Sequence variants of a nanobody designed against thioredoxin

The nanobody covered the active-site face of a eukaryotic thioredoxin: an exposed tryptophan beside the catalytic cysteines, an adjoining acidic patch and neighbouring loops with accessible backbone. All structures and changes in binding described here were computed, not measured.

Target sequence: MVHHVKDQGDLEAKLTEAGASLVVIDFFATWCGPCKIIAPKLEELSAEYPDVVFLKVDVDECEDIATDYNISAMPTFVFIKNKEKVESFSGASYDLLKEKVLKLK

Starting nanobody: DVQLVESGGGLVQPGGSLRLSCAASGFTNPIDSRGWFRQAPGKEREFIGAIDIASGATYYEVSEKGRFTISRDNSKNTLYLQMNSLRPEDTAVYYCAAHVDLGDGLLKKYWGQGTLVTVSS

Modelled complex:
Amino acid sequence: MVHHVKDQGDLEAKLTEAGASLVVIDFFATWCGPCKIIAPKLEELSAEYPDVVFLKVDVDECEDIATDYNISAMPTFVFIKNKEKVESFSGASYDLLKEKVLKLK
Amino acid sequence: DVQLVESGGGLVQPGGSLRLSCAASGFTNPIDSRGWFRQAPGKEREFIGAIDIASGATYYEVSEKGRFTISRDNSKNTLYLQMNSLRPEDTAVYYCAAHVDLGDGLLKKYWGQGTLVTVSS
Repeated sequence: MVHHVKDQGDLEAKLTEAGASLVVIDFFATWCGPCKIIAPKLEELSAEYPDVVFLKVDVDECEDIATDYNISAMPTFVFIKNKEKVESFSGASYDLLKEKVLKLK
Repeated sequence: DVQLVESGGGLVQPGGSLRLSCAASGFTNPIDSRGWFRQAPGKEREFIGAIDIASGATYYEVSEKGRFTISRDNSKNTLYLQMNSLRPEDTAVYYCAAHVDLGDGLLKKYWGQGTLVTVSS
């Protein structure tokens, strides 16, 4: 299941709870076509890898979080371990998303 | 230069109507979709809705049920927000935005400067 982040406090709590587990954050917007196309695939991936924490952040709902991560394009996927960003990429590529999850988990 | 310019804001009485416009110019990449946001004093900016430029399909986030209508005129590169039955709580700075297609499933958002709407007696 992909958790919809509500605010900065919610994000911090999820990052702390994840510990050493890989965290994947999907930065999206509701009116972003490519974001909507990849969203079902992200849900499938979250079910397939329950040891990975999947989060999503609506950049229009949480502008402060999007600014903190310097999000300038959508969708953008950020990969975190131990509260540290280890990788990111932008664009709706499921193949690349799955490749990065497998490599980093 | 790339620009989104809002116009049509002003003072209106409760129950009144107002149509906002947002003209786009200087874009060399295709615009995928365009949207309206607003920011009331002391509040976070909120999404109102958007329109897909090619299909004309509309999306509305704010529960305004029939009061607000988004449309576009592709020949003028202009986005519209028709606001009816206005209430004092609709007082805000209204911004337009555009998602510009950079290719390969990647969109970049651009913002206008905003236009003030005041709903007061």

Numbering is sequential along each chain, and residues belong to the nanobody unless assigned to the target. Initially, Ser33, Phe37, Phe47, Ala50 and His99 surrounded target Trp31, while Arg45 and Lys109 formed salt bridges with target Glu63 and Asp60, respectively. In CDR3, Gly105 and Leu107 made backbone hydrogen bonds with target Ala92 and Met74. Each step was built on and compared with the parent, meaning the best design so far.

1. With p.Ser33Glu, p.Arg34Pro, p.Gly35Phe and p.Tyr59Phe in place, predicted binding was far weaker than for the parent. CDR1 residues 33–35 had lain against or near target Trp31, and Tyr59 in CDR2 had hydrogen-bonded to target Lys36. The variant could not be placed reliably. Added charge and bulk beside the indole, a proline-constrained backbone or the missing hydroxyl could each have contributed.

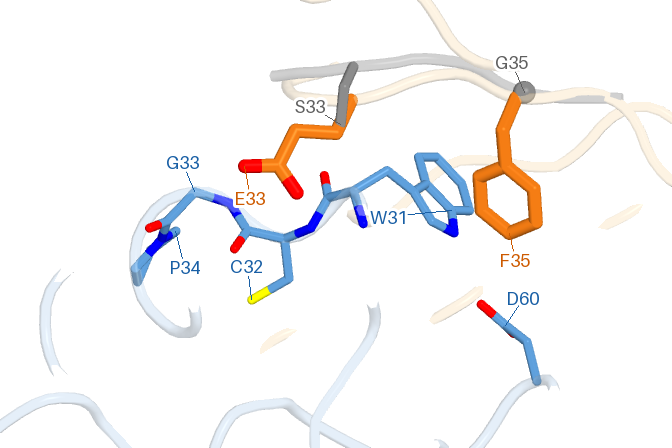
Mutations p.Ser33Glu and p.Gly35Phe are laid onto the parent's pose near target Trp31, Cys32 and Asp60, with old side chains gray, new ones orange and target residues blue. Dashes in these pictures mark polar contacts in a single prediction; the text follows the consensus of the predictions, so the two can differ.

2. Carrying p.Ala50Phe, p.Ala97Val, p.His99Val and p.Asp104Val, the nanobody was expected to bind much worse. Ala50 in CDR2 and His99 in CDR3 had packed against target Trp31, while Ala97 and Asp104 made only glancing contacts. No dependable complex emerged, possibly because the pocket around the tryptophan had been reshaped.

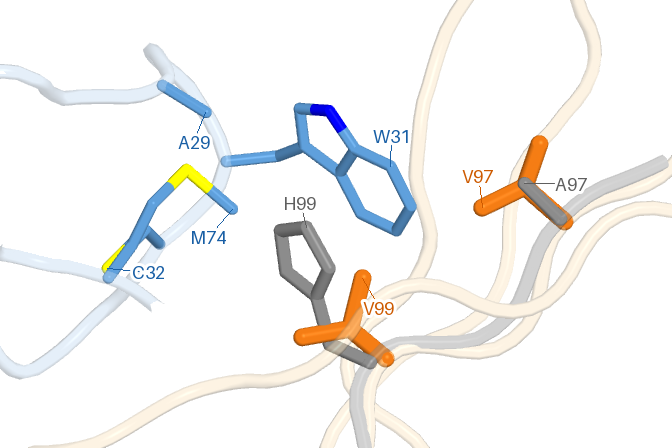
Mutations p.His99Val and p.Ala97Val are laid onto the parent's pose near target Trp31, Cys32 and Met74.

3. The CDR3 pair p.Asp104Ile and p.Lys109Asp amounted to a large predicted loss. Asp104 had only grazed target Gly91 and Ala92, whereas Lys109 had paired with target Asp60. The new binding geometry was uncertain, but reversing that charge probably replaced attraction with repulsion.

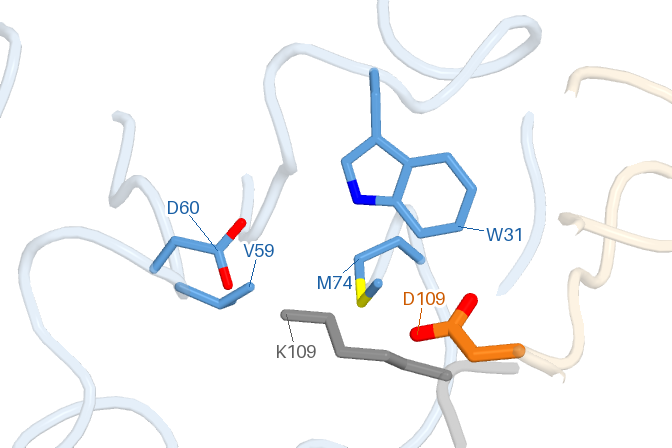
Mutation p.Lys109Asp is shown with target Trp31, Val59, Asp60 and Met74.

4. With p.Ser33Gly and p.Lys109Ile, computed binding fell far below the parent's. Glycine removed a side chain that had rested on target Trp31, and isoleucine could not form a salt bridge with target Asp60. Either might have mattered, although no trustworthy model showed the new contacts.

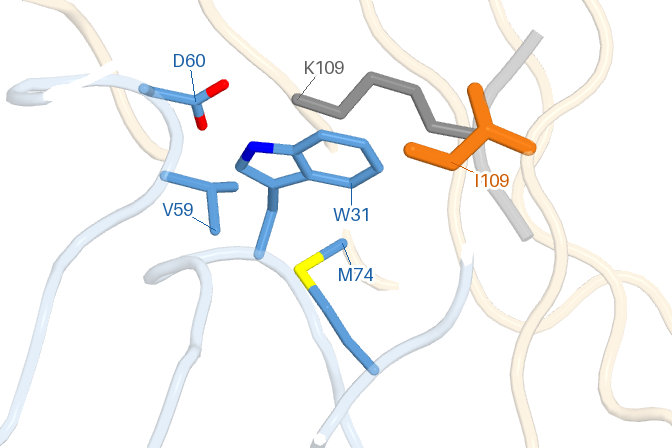
Mutation p.Lys109Ile appears beside target Trp31 and Asp60.

5. The nanobody bearing p.Asp104Gly and p.Gly105Ser was predicted to bind better, and became the parent. Position 104 remained marginal to the interface. Ser105 kept the backbone hydrogen bond to target Ala92 and added packing against target Pro34 and Ala92, while Leu106 gained contact with target Met74. Closer packing or the flexibility of Gly104 may have helped.

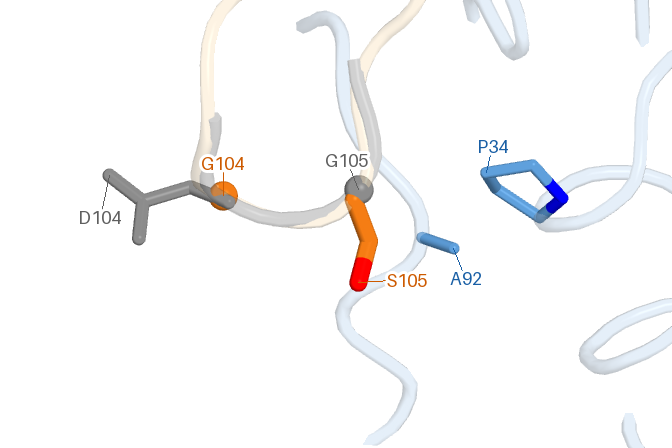
Mutations p.Gly105Ser and p.Asp104Gly are shown with target Pro34 and Ala92.

6. Together, p.Ala50Leu, p.Leu106Trp, p.Leu107Met and p.Lys108His were a large loss for modelled binding. Leu106 had covered target Ala73, Met74, Ser90 and Gly91, and Leu107 had sat against target Cys32 and Pro34. No convincing pose was obtained. Tryptophan may have been too bulky at 106, or Leu50 may have crowded target Trp31.

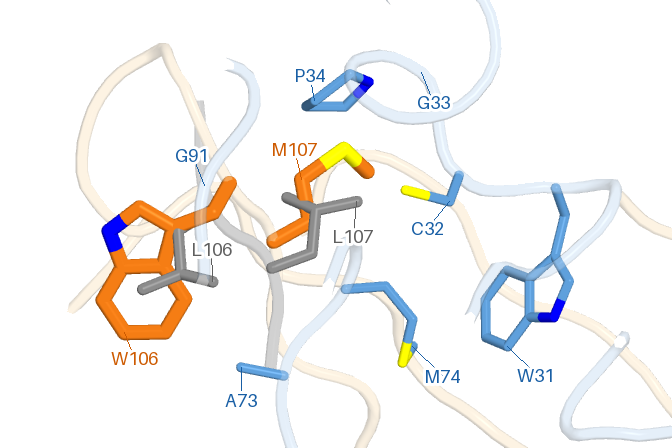
Mutations p.Leu106Trp and p.Leu107Met appear with target Cys32, Pro34, Ala73 and Met74.

7. With p.His99Leu and p.Lys109Ala in place, predicted binding was weaker. Leu99 retained the histidine's contacts with target Trp31 and Cys32 but lost target Met74, and Ala109 gave up the salt bridge to target Asp60. Ser33 also lost a hydrogen bond to the backbone of target Trp31. New packing of Ala97 against that tryptophan apparently did not compensate.

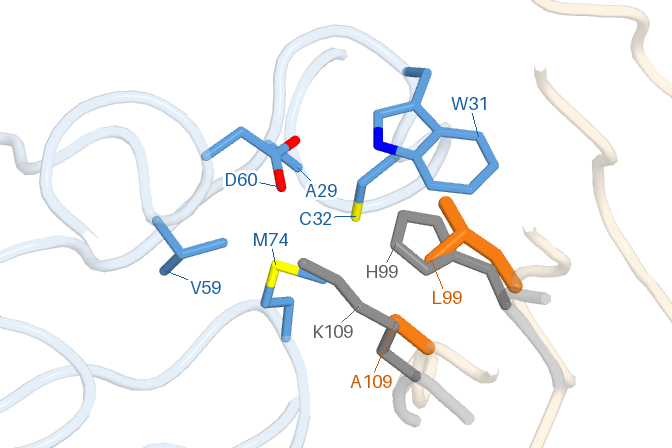
Mutations p.His99Leu and p.Lys109Ala are shown with target Trp31, Asp60 and Met74.

8. With p.Ser33Ala, p.His99Leu and p.Lys109Tyr, the nanobody was expected to bind worse. Leu99 preserved the histidine's packing, and Tyr109 hydrogen-bonded to target Trp31 and Asp60 while contacting target Val59 and Met74. However, the salt bridge disappeared, as did the Ser33 hydrogen bond and the contact of Leu106 with target Met74. A neutral hydrogen bond may have been a poor substitute for a charge pair.

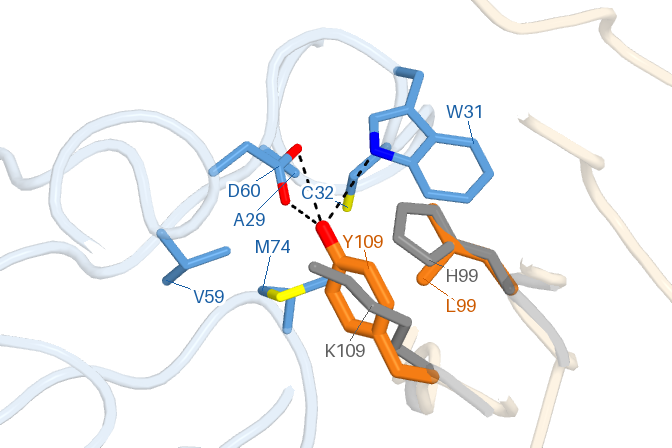
Mutations p.Lys109Tyr and p.His99Leu appear with target Trp31, Val59, Asp60 and Met74.

9. The combination of p.Ser105Gly, p.Leu106Val and p.Lys109Arg was a large predicted gain, and was carried forward. Arg109 kept the salt bridge to target Asp60, added packing against target Trp31 and Met74, and made a backbone hydrogen bond with target Ser72, to which Lys108 also bonded. Positions 99, 105 and 106 lost some packing, and Ser33 lost its hydrogen bond. Arginine's flat, charged guanidinium group plausibly suited a site where a carboxylate adjoins an indole, although its effect was not isolated.

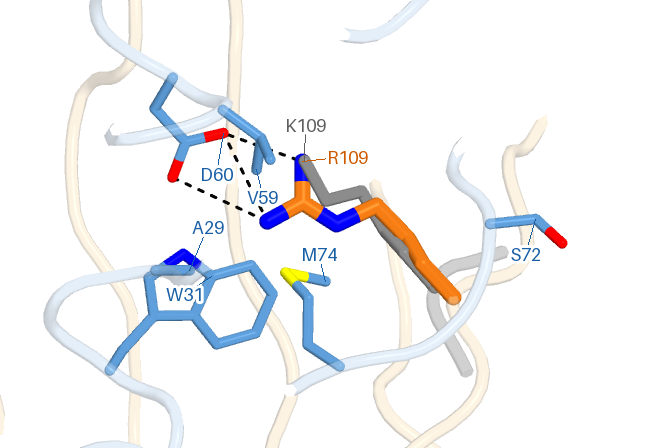
Mutation p.Lys109Arg is shown with target Trp31, Asp60, Ser72 and Met74.

10. With p.Arg34Glu, p.Asp52Tyr, p.Val106Leu and p.Lys108Gln, computed binding was stronger, making this variant the parent. In CDR2, where Asp52 had made no stable contact, Tyr52 packed against target Trp31 and hydrogen-bonded to its backbone. Leu106 regained target Ala73 and Gly91, and Gln108 added a hydrogen bond to the backbone of target Ser72. Position 34 stayed peripheral, while Tyr59 exchanged its bond to target Lys36 for packing against target Thr30. Several of the added contacts may have shared in the gain.

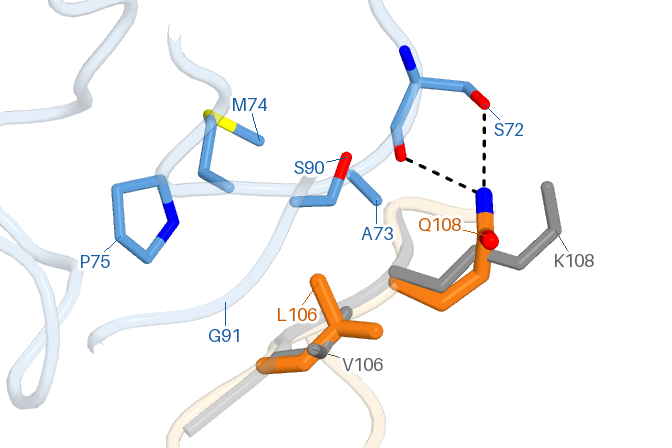
Mutations p.Val106Leu and p.Lys108Gln appear with target Ser72, Ala73, Ser90 and Gly91.

11. Carrying p.Asp32Ser, p.Leu106Ala and p.Gln108Lys, the nanobody was predicted to bind much worse. Position 32 in CDR1 made no lasting contact in either form, and the Tyr52 hydrogen bond moved to the backbone of target Thr30. Ala106 scarcely reached the surface that leucine had covered, and Lys108 lacked the glutamine's hydrogen bonds to target Ser72. Loosening of this CDR3 segment seemed the likeliest cause.

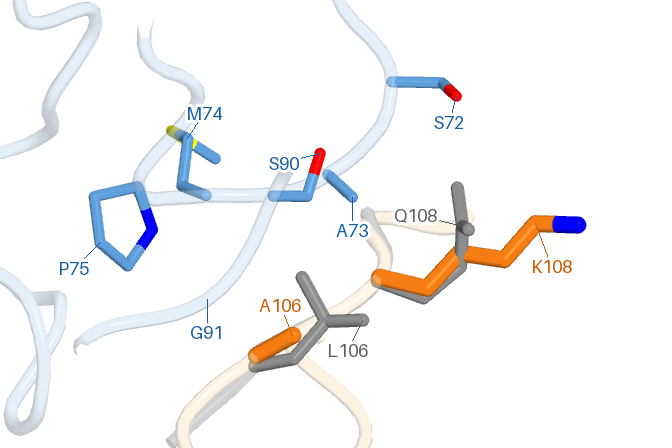
Mutations p.Leu106Ala and p.Gln108Lys are shown with target Ser72, Ala73, Ser90 and Gly91.

12. The set p.Ser33Thr, p.Tyr59Ala and p.Arg109Leu represented a large computed loss. Ser33 and Tyr59 had contacted target Trp31 and Thr30, respectively, and Arg109 had linked target Trp31, Asp60, Ser72 and Met74. The variant's position on the target was unresolved, but the result was consistent with a need for positive charge at 109.

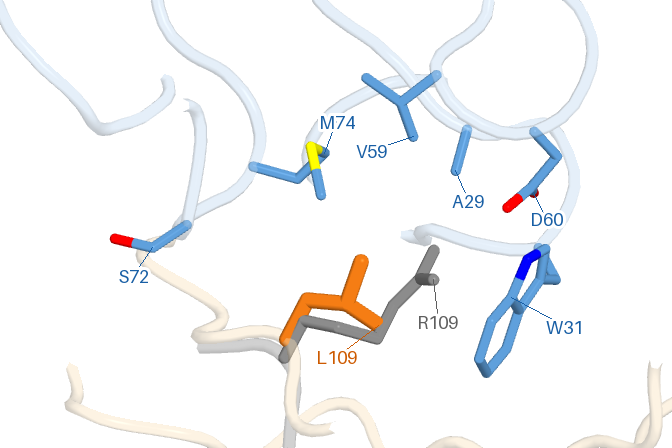
Mutation p.Arg109Leu appears with target Trp31, Asp60, Ser72 and Met74.

13. With p.Tyr59Leu, p.Gly105Pro and p.Leu106Ser in place, modelled binding was weaker. Leu59 kept target Thr30 and added target Trp31, while Pro105 retained the backbone hydrogen bond and packed against target Gly91 and Ala92. Ser106 held only target Ser90, losing target Ala73 and Gly91. Removing the leucine's nonpolar surface may have outweighed the additions.

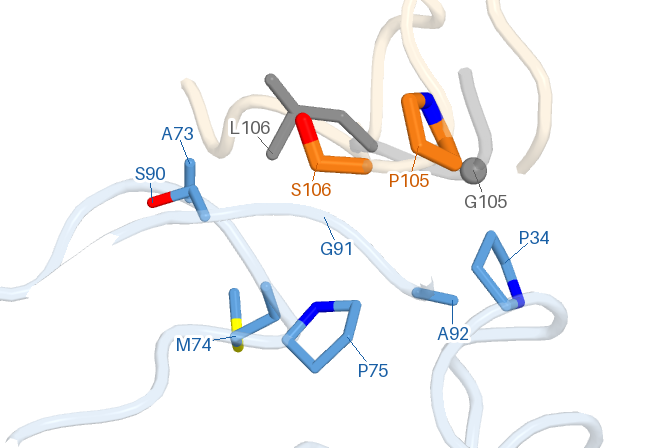
Mutations p.Leu106Ser and p.Gly105Pro are shown with target Ala73, Ser90, Gly91 and Ala92.

14. The nanobody bearing p.Glu34Phe, p.Gly104Phe, p.Leu107Phe and p.Gln108Ile was expected to bind worse. Phe34 and Phe104 remained at the fringe, and Phe107 reproduced the leucine's contacts. Ile108 lay against target Ala73 but had no amide to bond with target Ser72. Tyr52 also lost its hydrogen bond, and Leu106 its contact with target Ala73, suggesting that hydrophobic bulk did not replace the polar interactions.

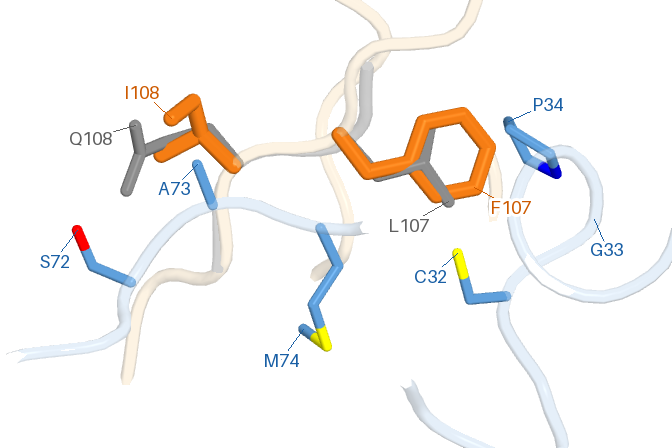
Mutations p.Leu107Phe and p.Gln108Ile appear with target Cys32, Pro34, Ser72 and Ala73.

15. Together, p.Ala97Met and p.Gln108Arg were a large predicted loss. Met97 contacted target Trp31 as alanine had, but Arg108 forfeited the hydrogen bonds to target Ser72. Tyr59, Leu106 and Arg109 lost packing against target Thr30, Ala73 and Trp31, respectively, and Glu44 approached the like-charged target Glu63. Such scattered changes suggested a shift across the interface.

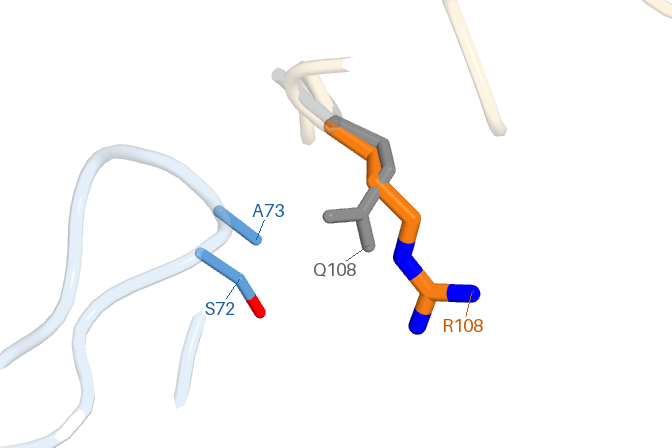
Mutation p.Gln108Arg is shown with target Ser72 and Ala73.

16. With p.His99Leu and p.Leu106Val, predicted binding was weaker than for the parent. Leu99 lost target Met74, Val106 lost target Ala73 and Gly91, and Arg109 no longer rested on target Trp31. Reduced packing was a plausible cause, which would imply that step 9 had improved despite its valine.

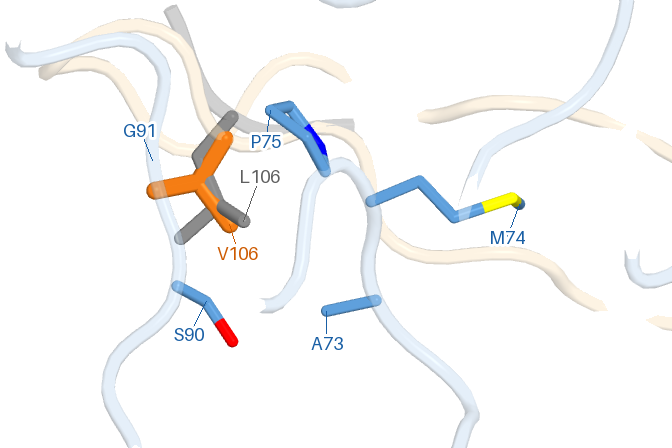
Mutation p.Leu106Val appears with target Ala73, Ser90 and Gly91.

17. Carrying p.Gly35Tyr, p.Gly105Ser and p.Leu107Ile, the nanobody was predicted to bind much worse. Gly35 had lain close to target Trp31, and Gly105 and Leu107 had paired with the target backbone. No reliable arrangement was found for the variant. Since Ser105 had been accommodated in step 5, crowding by Tyr35 or the branching of Ile107 seemed more likely explanations.

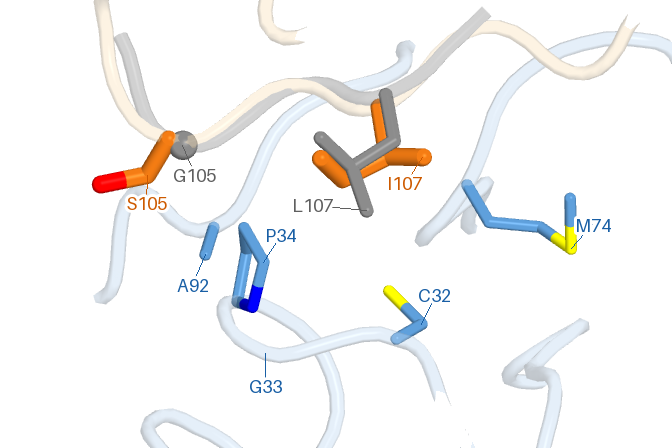
Mutations p.Leu107Ile and p.Gly105Ser are shown with target Cys32, Pro34, Met74 and Ala92.

The best design overall was that of step 10, which differed from the start by p.Arg34Glu, p.Asp52Tyr, p.Asp104Gly, p.Lys108Gln and p.Lys109Arg. Its interface was modelled with confidence, and its predicted binding was far better than that of the starting nanobody.

Final nanobody: DVQLVESGGGLVQPGGSLRLSCAASGFTNPIDSEGWFRQAPGKEREFIGAIYIASGATYYEVSEKGRFTISRDNSKNTLYLQMNSLRPEDTAVYYCAAHVDLGGGLLQRYWGQGTLVTVSS

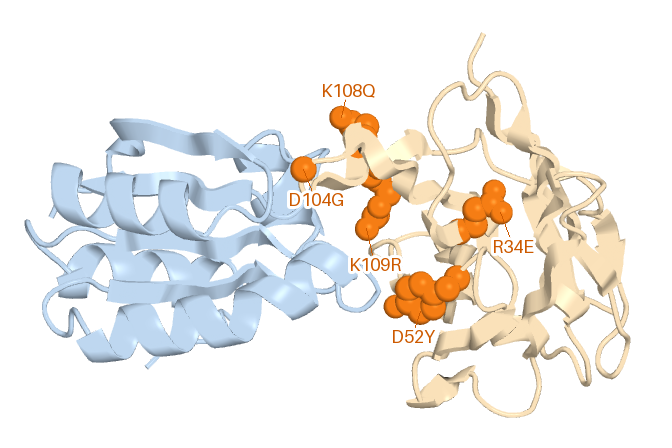
The final complex is shown with the target pale blue, the nanobody pale orange and side chains that differ from the start as orange spheres.

The predictions favored a binder that enclosed target Trp31 and laid CDR3 along the adjacent loops, although mutations always came in groups and individual preferences remain inferences. Around the tryptophan, the preferred pocket combined aromatic Phe37, Phe47, Tyr52 and His99 with small residues at 33, 35, 50 and 97. The acidic patch was best met by positive charge, with Arg45 facing target Glu63 and Arg109 facing target Asp60.

Along CDR3, the models favored glycine or serine at 105 against target Ala92, leucines at 106 and 107 for packing, intact backbone pairing with target Met74, and glutamine at 108 to hydrogen-bond with target Ser72. They argued against removing or reversing the charge at 109, replacing His99 with an aliphatic residue, enlarging the small residues around target Trp31, or shortening Leu106 to alanine or serine.